Biochemist: The target is an archaeal YjbQ family protein: MKVYFDDIYVSTARQFELVDITDQVEQIVEKSGIKNGICLIFVAHSTAAIVANEHERGLMEDILTKIKEFTEPSRSWKHNLIDDNAHAHLGATFLGAERVFPVREGKLVRGTWQNIFLVELDGPRSERHITVEILGE

The starting nanobody, numbered sequentially along its chain, is: QVQLVESGGGLVQAGGSLRLSCAASGFALSKASTAWYRQAPGKEREWVAAIFLTGGIPKYADSVKGRFTISRDNAKNTVYLQMNSLKPEDTAVYYCYVDGRKRYWGQGTQVTVSA

Structure prediction before any mutation:
């Protein structure tokens, strides 16, 4: 049983943003030398999330539109008595801080149209940190 | 009181160079991630370059890789952006940004690149 860690750092420019990290995750899987196991993609921020879906400009805009709708940034949230980003905490809670993908024959197992995104909910941020952990043989 | 003061902007011909400076007071730049963002008229603000708090590693937007260099002088509490091989599309107001426990913006410095 081997454990391999690596990190992805990204900068974001907008309040809500999808950053495609698929290629970086695939490069980390290849670099790990692990052939069969699991790959955890985790963002260590309470105001960001990890999701997986199609990298298509219209869909990516639709995803952000729905996120803005259900997090309701303009609503009088109780957290906003001490901060200004309750919507981002809510988004992170419901979207999730992580995704897990299989690794098989040294490759990340995903659908052809299934890319991996950091979801920025509280941008701009100059340093978002994503941990990639691969566990296997 | 935290202040970020940008300087070094101006008018330059395409292919030329400028060096932007951002002097901080009231806060140590070594304790936060620092970055440059830019905004052209009628466009959304975009990230240009950053020095991450973790490891002090510089990162660049694809549009400026190989042309721009970000650096920090902790003794002077100043972050720099060396801009080489400037293009007209680099024309924008450039903002210094500190992203730590609190987030601070400078007031911006204009860079204009003529054809």
């Amino acid at each position: 049983m081997k454990v391999y860690f690596d990190d992805i750092y990204v900068s974001t420019a907008r309040q809500f943003e999808l950053v495609d990290i698929t290629d970086q995750v695939e490069q980390i899987v290849e670099k790990s030398g692990i052939k069969n196991g699991i790959c955890l993609i985790f963002v260590a921020h309470s105001t960001a999330a990890i999701v997986a879906n199609e990298h298509e400009r219209g869909l990516m805009e639709d995803i952000l539109t729905k996120i803005k709708e259900f997090t309701e940034p303009s609503r009088s949230w109780k957290h906003n008595l001490i901060d200004d980003n309750a919507h981002a905490h809510l988004g992170a809670t419901f979207l999730g801080a992580e995704r897990v993908f299989p690794v098989r024959e040294g490759k990340l197992v995903r659908g052809t149209w299934q890319n991996i995104f950091l979801v920025e909910l509280d941008g701009p941020r100059s340093e978002r940190h994503i941990t990639v952990e691969i566990l296997g043989e | 009181q935290v202040q970020l003061v940008e300087s070094g902007g101006g008018l330059v011909q395409a292919g030329g160079s400028l060096r932007l400076s951002c002097a901080a007071s009231g806060f140590a730049l070594s304790k936060a991630s620092t970055a440059w963002y830019r905004q052209a008229p009628g466009k959304e603000r975009e990230w240009v370059a950053a020095i991450f708090l973790t490891g002090g590693i510089p990162k660049y937007a694809d549009s400026v890789k190989g042309r721009f260099t970000i650096s920090r002088d902790n003794a002077k509490n100043t972050v720099y952006l060396q801009m080489n091989s400037l293009k007209p599309e680099d024309t924008a107001v450039y903002y210094c940004y500190v992203d730590g426990r609190k987030r601070y913006w400078g007031q911006g410095t204009q860079v204009t690149v003529s054809a």

Structural biologist: The structures and effects we discuss are a model's predictions, plausible but not verified by measurement.

Biochemist: Should I prioritize R103E when choosing which binders to make?

Structural biologist: No, predicted binding falls sharply. The binder's R103, in CDR3, forms a salt bridge with target D122, hydrogen-bonds to its backbone and lies against target R125. The mutant cannot be placed reliably. Glutamate might suit the positive R125, but repulsion from D122 probably outweighs that.

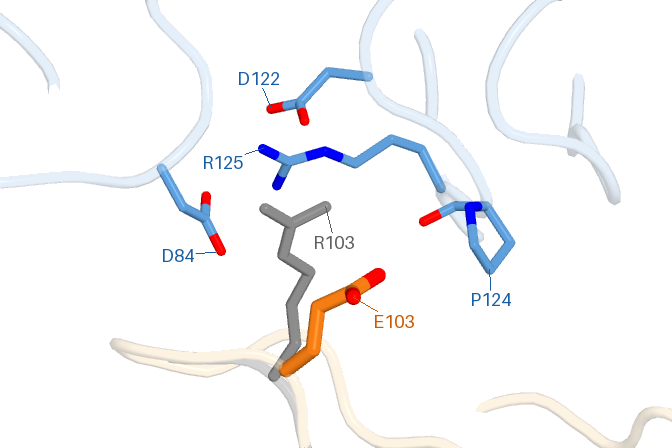
R103E overlaid on the parent's pose, with the old side chain gray, the new one orange and target D84, D122, P124 and R125 blue. Dashes in these pictures mark polar contacts in a single prediction; the text goes by what most predictions agree on, which may be fewer bonds.

Biochemist: Would F52H+L53N+Y97I strengthen the binder's grip?

Structural biologist: No, it is expected to weaken it greatly. In the parent sequence, F52 in CDR2 rests on target Y9 and E127, the L53 backbone bonds to E127, and Y97 in CDR3 holds target P124. No dependable pose emerges. Lost nonpolar packing could be responsible, but the changes cannot be judged separately.

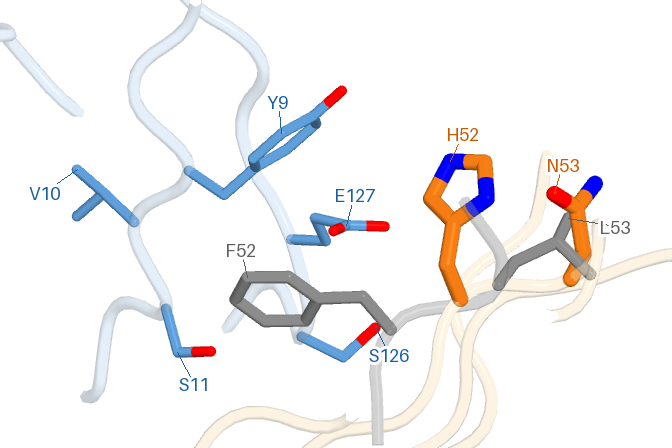
F52H and L53N near target Y9, V10 and E127.

Biochemist: Does D99Q gain or lose affinity compared with the parent sequence?

Structural biologist: It loses predicted affinity. The binder's D99, in CDR3, makes a salt bridge with target R125 and hydrogen-bonds to the side chain and backbone of S126. Glutamine reaches the backbone of S126 and E127 but gives up the charge pairing and the bond to the serine side chain. New contacts from binder S33 and F52 apparently do not compensate.

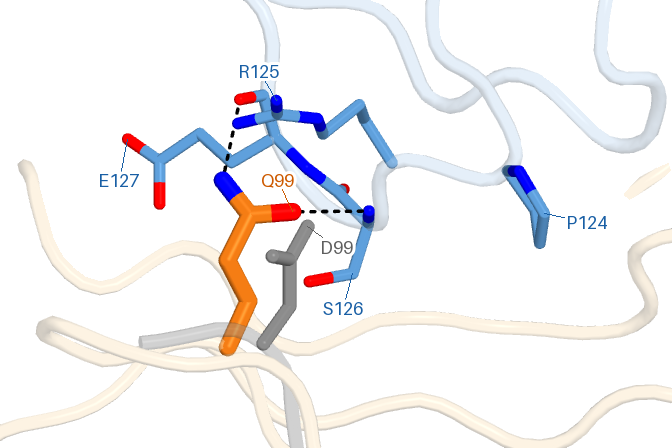
D99Q beside target R125, S126 and E127.

Biochemist: Is S33T+T54S+D99N predicted to strengthen or weaken binding?

Structural biologist: To weaken it considerably. The binder's S33, in CDR1, and T54, in CDR2, both hydrogen-bond to target E127, and T54 also leans on target Y9. These changes look conservative, adding a methyl at 33, removing one at 54 and neutralizing 99, yet together they leave the binding geometry unresolved.

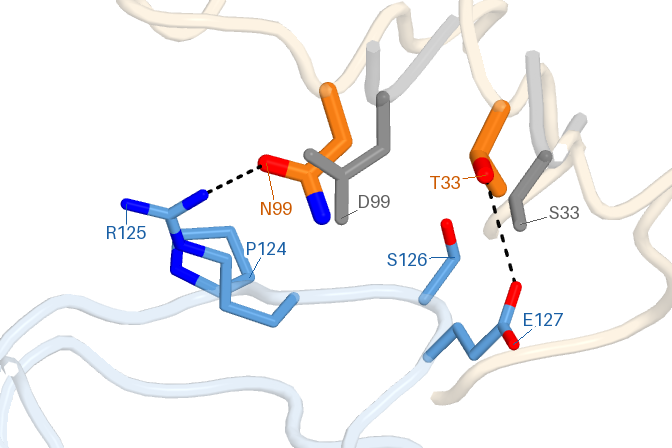
D99N and S33T along target P124 to E127.

Biochemist: Does S33N+L53Y+D99E bind more tightly or more loosely than the parent sequence?

Structural biologist: Far more loosely, in the model. Each change enlarges a binder residue that meets the target loop from R125 to E127. Glutamate keeps the charge at 99 but carries it farther out. Crowding of short hydrogen bonds is plausible, though there is no trustworthy pose to confirm it.

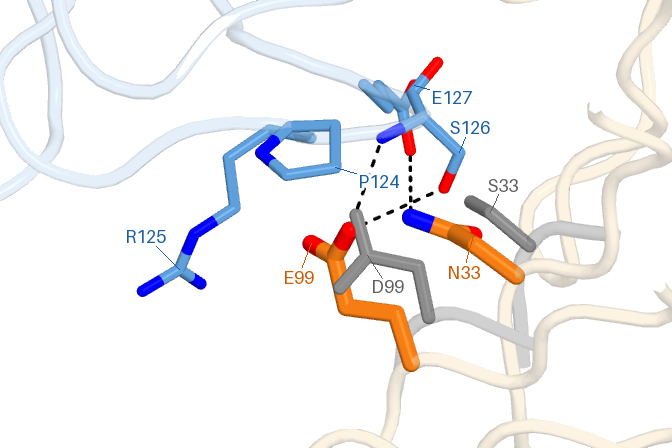
D99E and S33N along target P124 to E127.

Biochemist: Should S33T+T54F+D99G be a priority to make?

Structural biologist: No, computed binding falls. Glycine removes the binder side chain that holds target R125 and S126, while phenylalanine removes the hydroxyl at 54 that suits target E127. The mutant's placement is uncertain, so I cannot say what replaces those contacts.

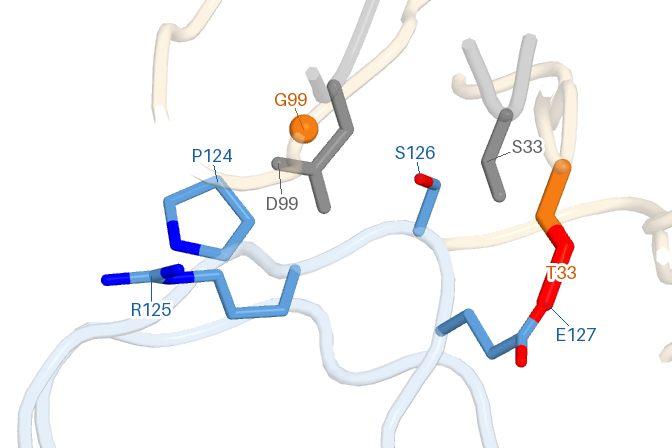
D99G and S33T facing target R125, S126 and E127.

Biochemist: Would T54G+Y97L+D99T strengthen the grip on the target?

Structural biologist: Yes, the predicted grip is much stronger, and this becomes the parent sequence. Binder G54 gives up threonine's contacts with target E127 and Y9 for a backbone hydrogen bond to Y9. L97 loses tyrosine's bond to the target's P124 backbone but nestles against both P124 and R125. T99 sacrifices the salt bridge, keeps the hydrogen bonds to target S126 and adds one through its own backbone.

Binder S33 and A35 also gain contacts with S126, while R45, L53 and R103 lose some of theirs. Smaller residues at 54 and 97 may let the target loop settle closer, but the credit belongs to the whole combination.

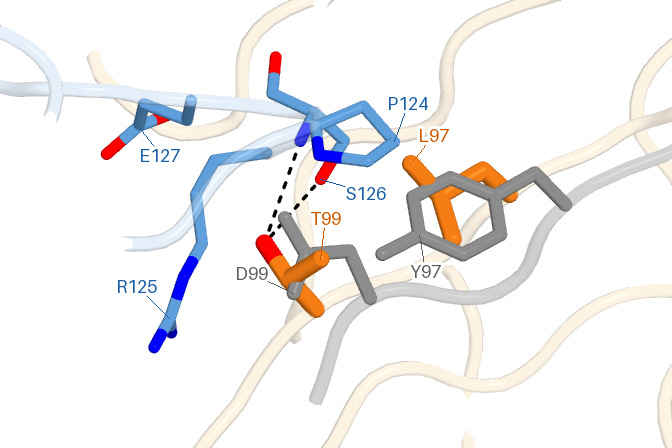
D99T and Y97L beside target P124, R125 and S126.

Biochemist: Does R103T gain or lose affinity against this parent sequence?

Structural biologist: It loses modelled affinity. Threonine only grazes target P124 and lacks arginine's salt bridge and hydrogen bond to D122. Binder T99 and G100 also lose hydrogen bonds to the same loop. Together with R103E, this suggests that a long, positive side chain is valuable here, even with target R125 nearby.

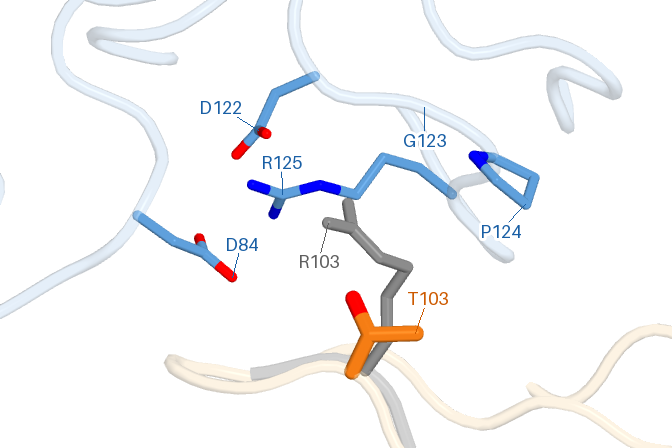
R103T near target D122, P124 and R125.

Biochemist: Is S33G predicted to strengthen or weaken binding?

Structural biologist: Neither; predicted binding stays about the same, and serine is retained. Glycine loses the side-chain contacts with target E127 but bonds through its backbone to both S126 and E127. Binder L53 regains a backbone bond to E127 as G54 loses its bond to target Y9, so the exchanges seem to cancel.

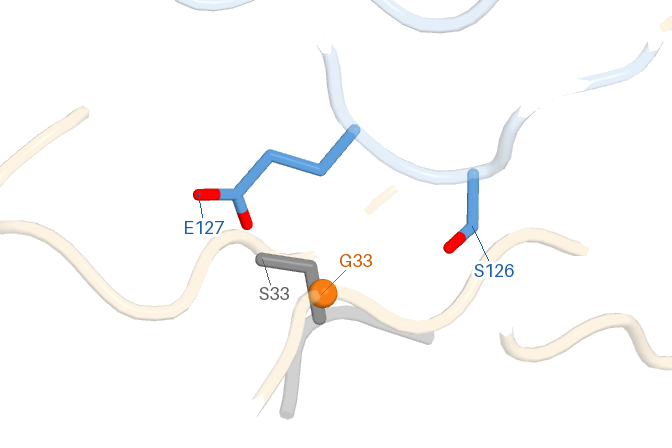
S33G beside target S126 and E127.

Biochemist: Can you tell me whether S33D+G100R+R103N binds more tightly or more loosely?

Structural biologist: Much more loosely is the prediction, with no convincing arrangement of the complex. Judging from the parent sequence, aspartate at 33 would face the equally negative target E127, and asparagine at 103 cannot form a salt bridge with target D122. Arginine also adds bulk and positive charge where the binder's G100 backbone bonds to target R125.

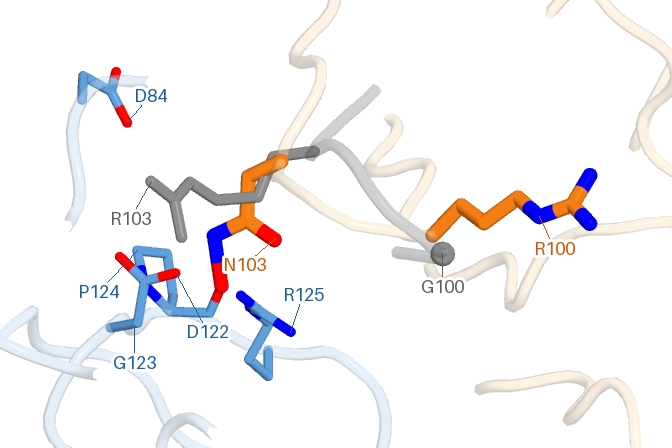
R103N and G100R near target D122, P124 and R125.

Biochemist: Should I prioritize G54S?

Structural biologist: No, binding is expected to fall. Serine hydrogen-bonds to target Y9 and sits against it, but glycine's backbone bond to that residue disappears. The contacts alone do not explain the decline. Glycine may allow a CDR2 backbone shape that serine adopts less easily.

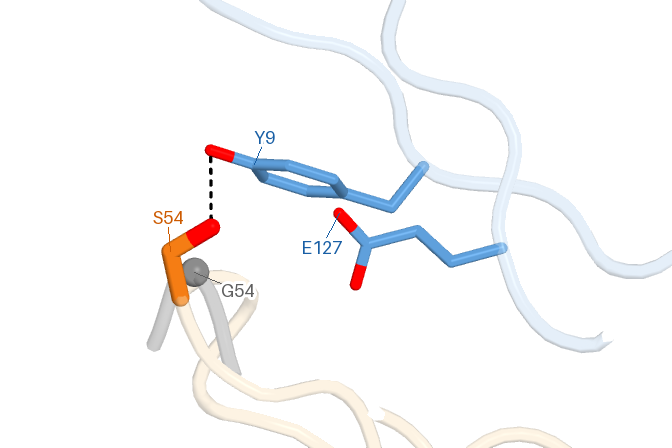
G54S with target Y9 and E127.

Biochemist: Would S33K+L53Y+G54R give a stronger grip?

Structural biologist: No, the computed grip is far weaker, and the binder finds no well-defined position. Positive side chains near target E127 might look attractive, but binder S33 and G54 are small residues whose backbones bond to target S126 and Y9. Long replacements, with a tyrosine at 53, may prevent that close approach.

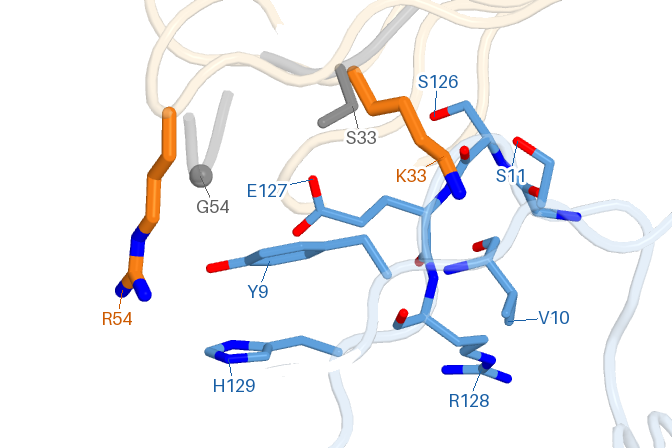
S33K and G54R overlaid on the parent's pose, near target Y9, S126 and E127.

Biochemist: Explain whether L53V gains or loses affinity.

Structural biologist: It gains predicted affinity and is carried forward in the parent sequence. Leucine and valine at this CDR2 position both only brush target E127, and binder Y37 loses a hydrogen bond to the target's R125 backbone, so the contacts offer no explanation. Valine branches close to the backbone and might steady CDR2, but that is conjecture.

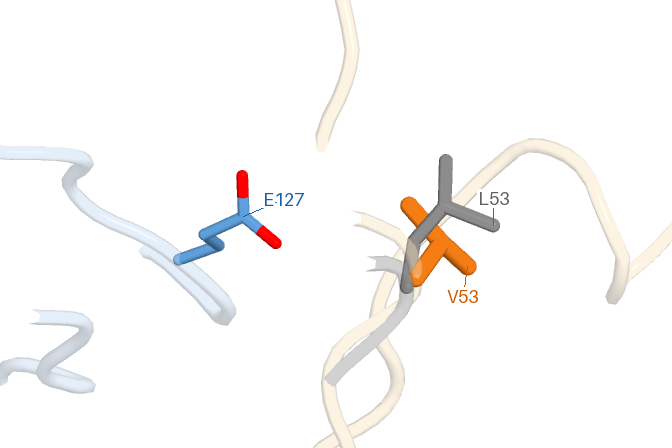
L53V next to target E127.

Biochemist: Is S33P+F52Q+K59L predicted to strengthen or weaken binding?

Structural biologist: To weaken it greatly, leaving no credible pose. Proline lacks both the hydroxyl and the backbone NH of binder S33, which bonds to target S126 and E127. Glutamine removes the F52 ring that covers target Y9, V10 and E127. Leucine cannot reproduce the hydrogen bond from binder K59, in CDR2, to the Y9 backbone. Any of these could contribute.

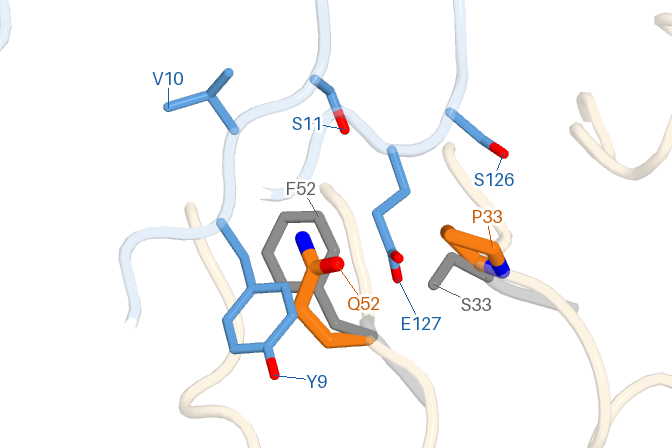
F52Q and S33P overlaid on the parent's pose, near target Y9, V10, S126 and E127.

Biochemist: Does S33T+L97Y+T99L bind more tightly or more loosely than the parent sequence?

Structural biologist: Far more loosely, by prediction, and its contacts are too uncertain to read. Leucine at 99 lacks the hydroxyl that bonds to target S126, and tyrosine restores bulk where binder L97 fits against target P124 and R125. The starting binder accommodates that tyrosine, so its effect may depend on its neighbours.

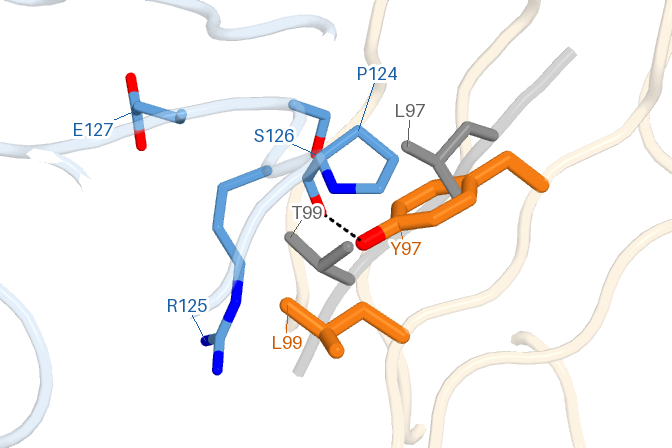
L97Y and T99L beside target P124, R125 and S126.

Biochemist: Should F52Y+G56S+L97A be high on my list to make?

Structural biologist: No, modelled binding drops steeply. Alanine would remove much of binder L97's packing against target P124 and R125. In CDR2, tyrosine adds a hydroxyl to an already packed ring, and serine adds a side chain where G56 skims target Y9. Without a reliable pose, these remain possible causes.

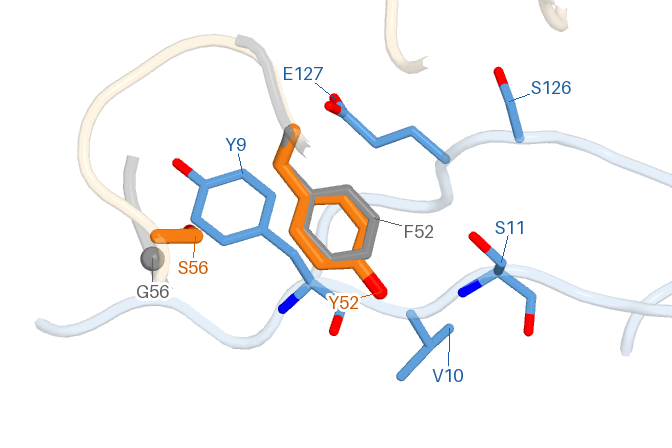
F52Y and G56S overlaid on the parent's pose, near target Y9, V10 and E127.

Biochemist: Which design comes out best overall?

Structural biologist: The one carrying L53V+T54G+Y97L+D99T. It is predicted to bind far better than the starting nanobody, with moderate confidence in its interface. Its sequence is: QVQLVESGGGLVQAGGSLRLSCAASGFALSKASTAWYRQAPGKEREWVAAIFVGGGIPKYADSVKGRFTISRDNAKNTVYLQMNSLKPEDTAVYYCLVTGRKRYWGQGTQVTVSA

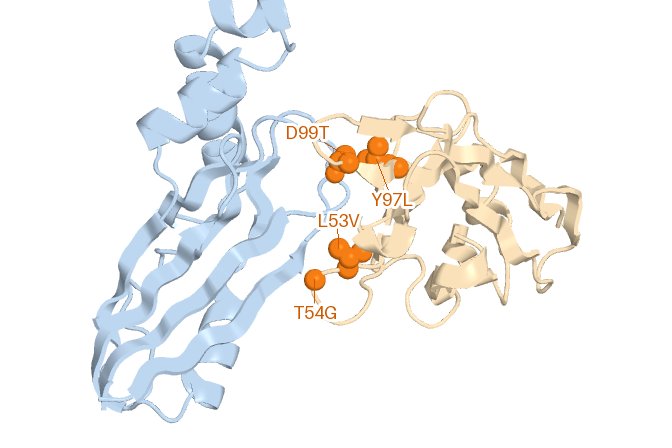
The final complex, with the target pale blue, the binder pale orange and the side chains that differ from the start as orange spheres.

Biochemist: What does this target want from a binder?

Structural biologist: The predictions favor a close fit to the target loop from D122 to E127 and the strand at Y9 and V10. Around target P124, that means nonpolar packing from binder L97 and framework Y37 and W105. Along target R125 to E127, it means compact binder residues that make hydrogen bonds: threonine at 99, glycine at 100, and serine or glycine at 33. Arginine at 103 supplies the reach and charge for target D122.

In CDR2, they favor phenylalanine at 52 over the strand, valine at 53 and glycine at 54, with K59 bonding to the target's Y9 backbone. Binder E44 and R101 add modelled salt bridges to target R14 and D83, though no mutant tests them.

The predictions argue against replacing R103 or giving position 54 even a serine side chain. They also disfavor bulk at 33, more polar replacements for F52, alanine at 97 and leucine at 99, although those warnings rest on combined changes.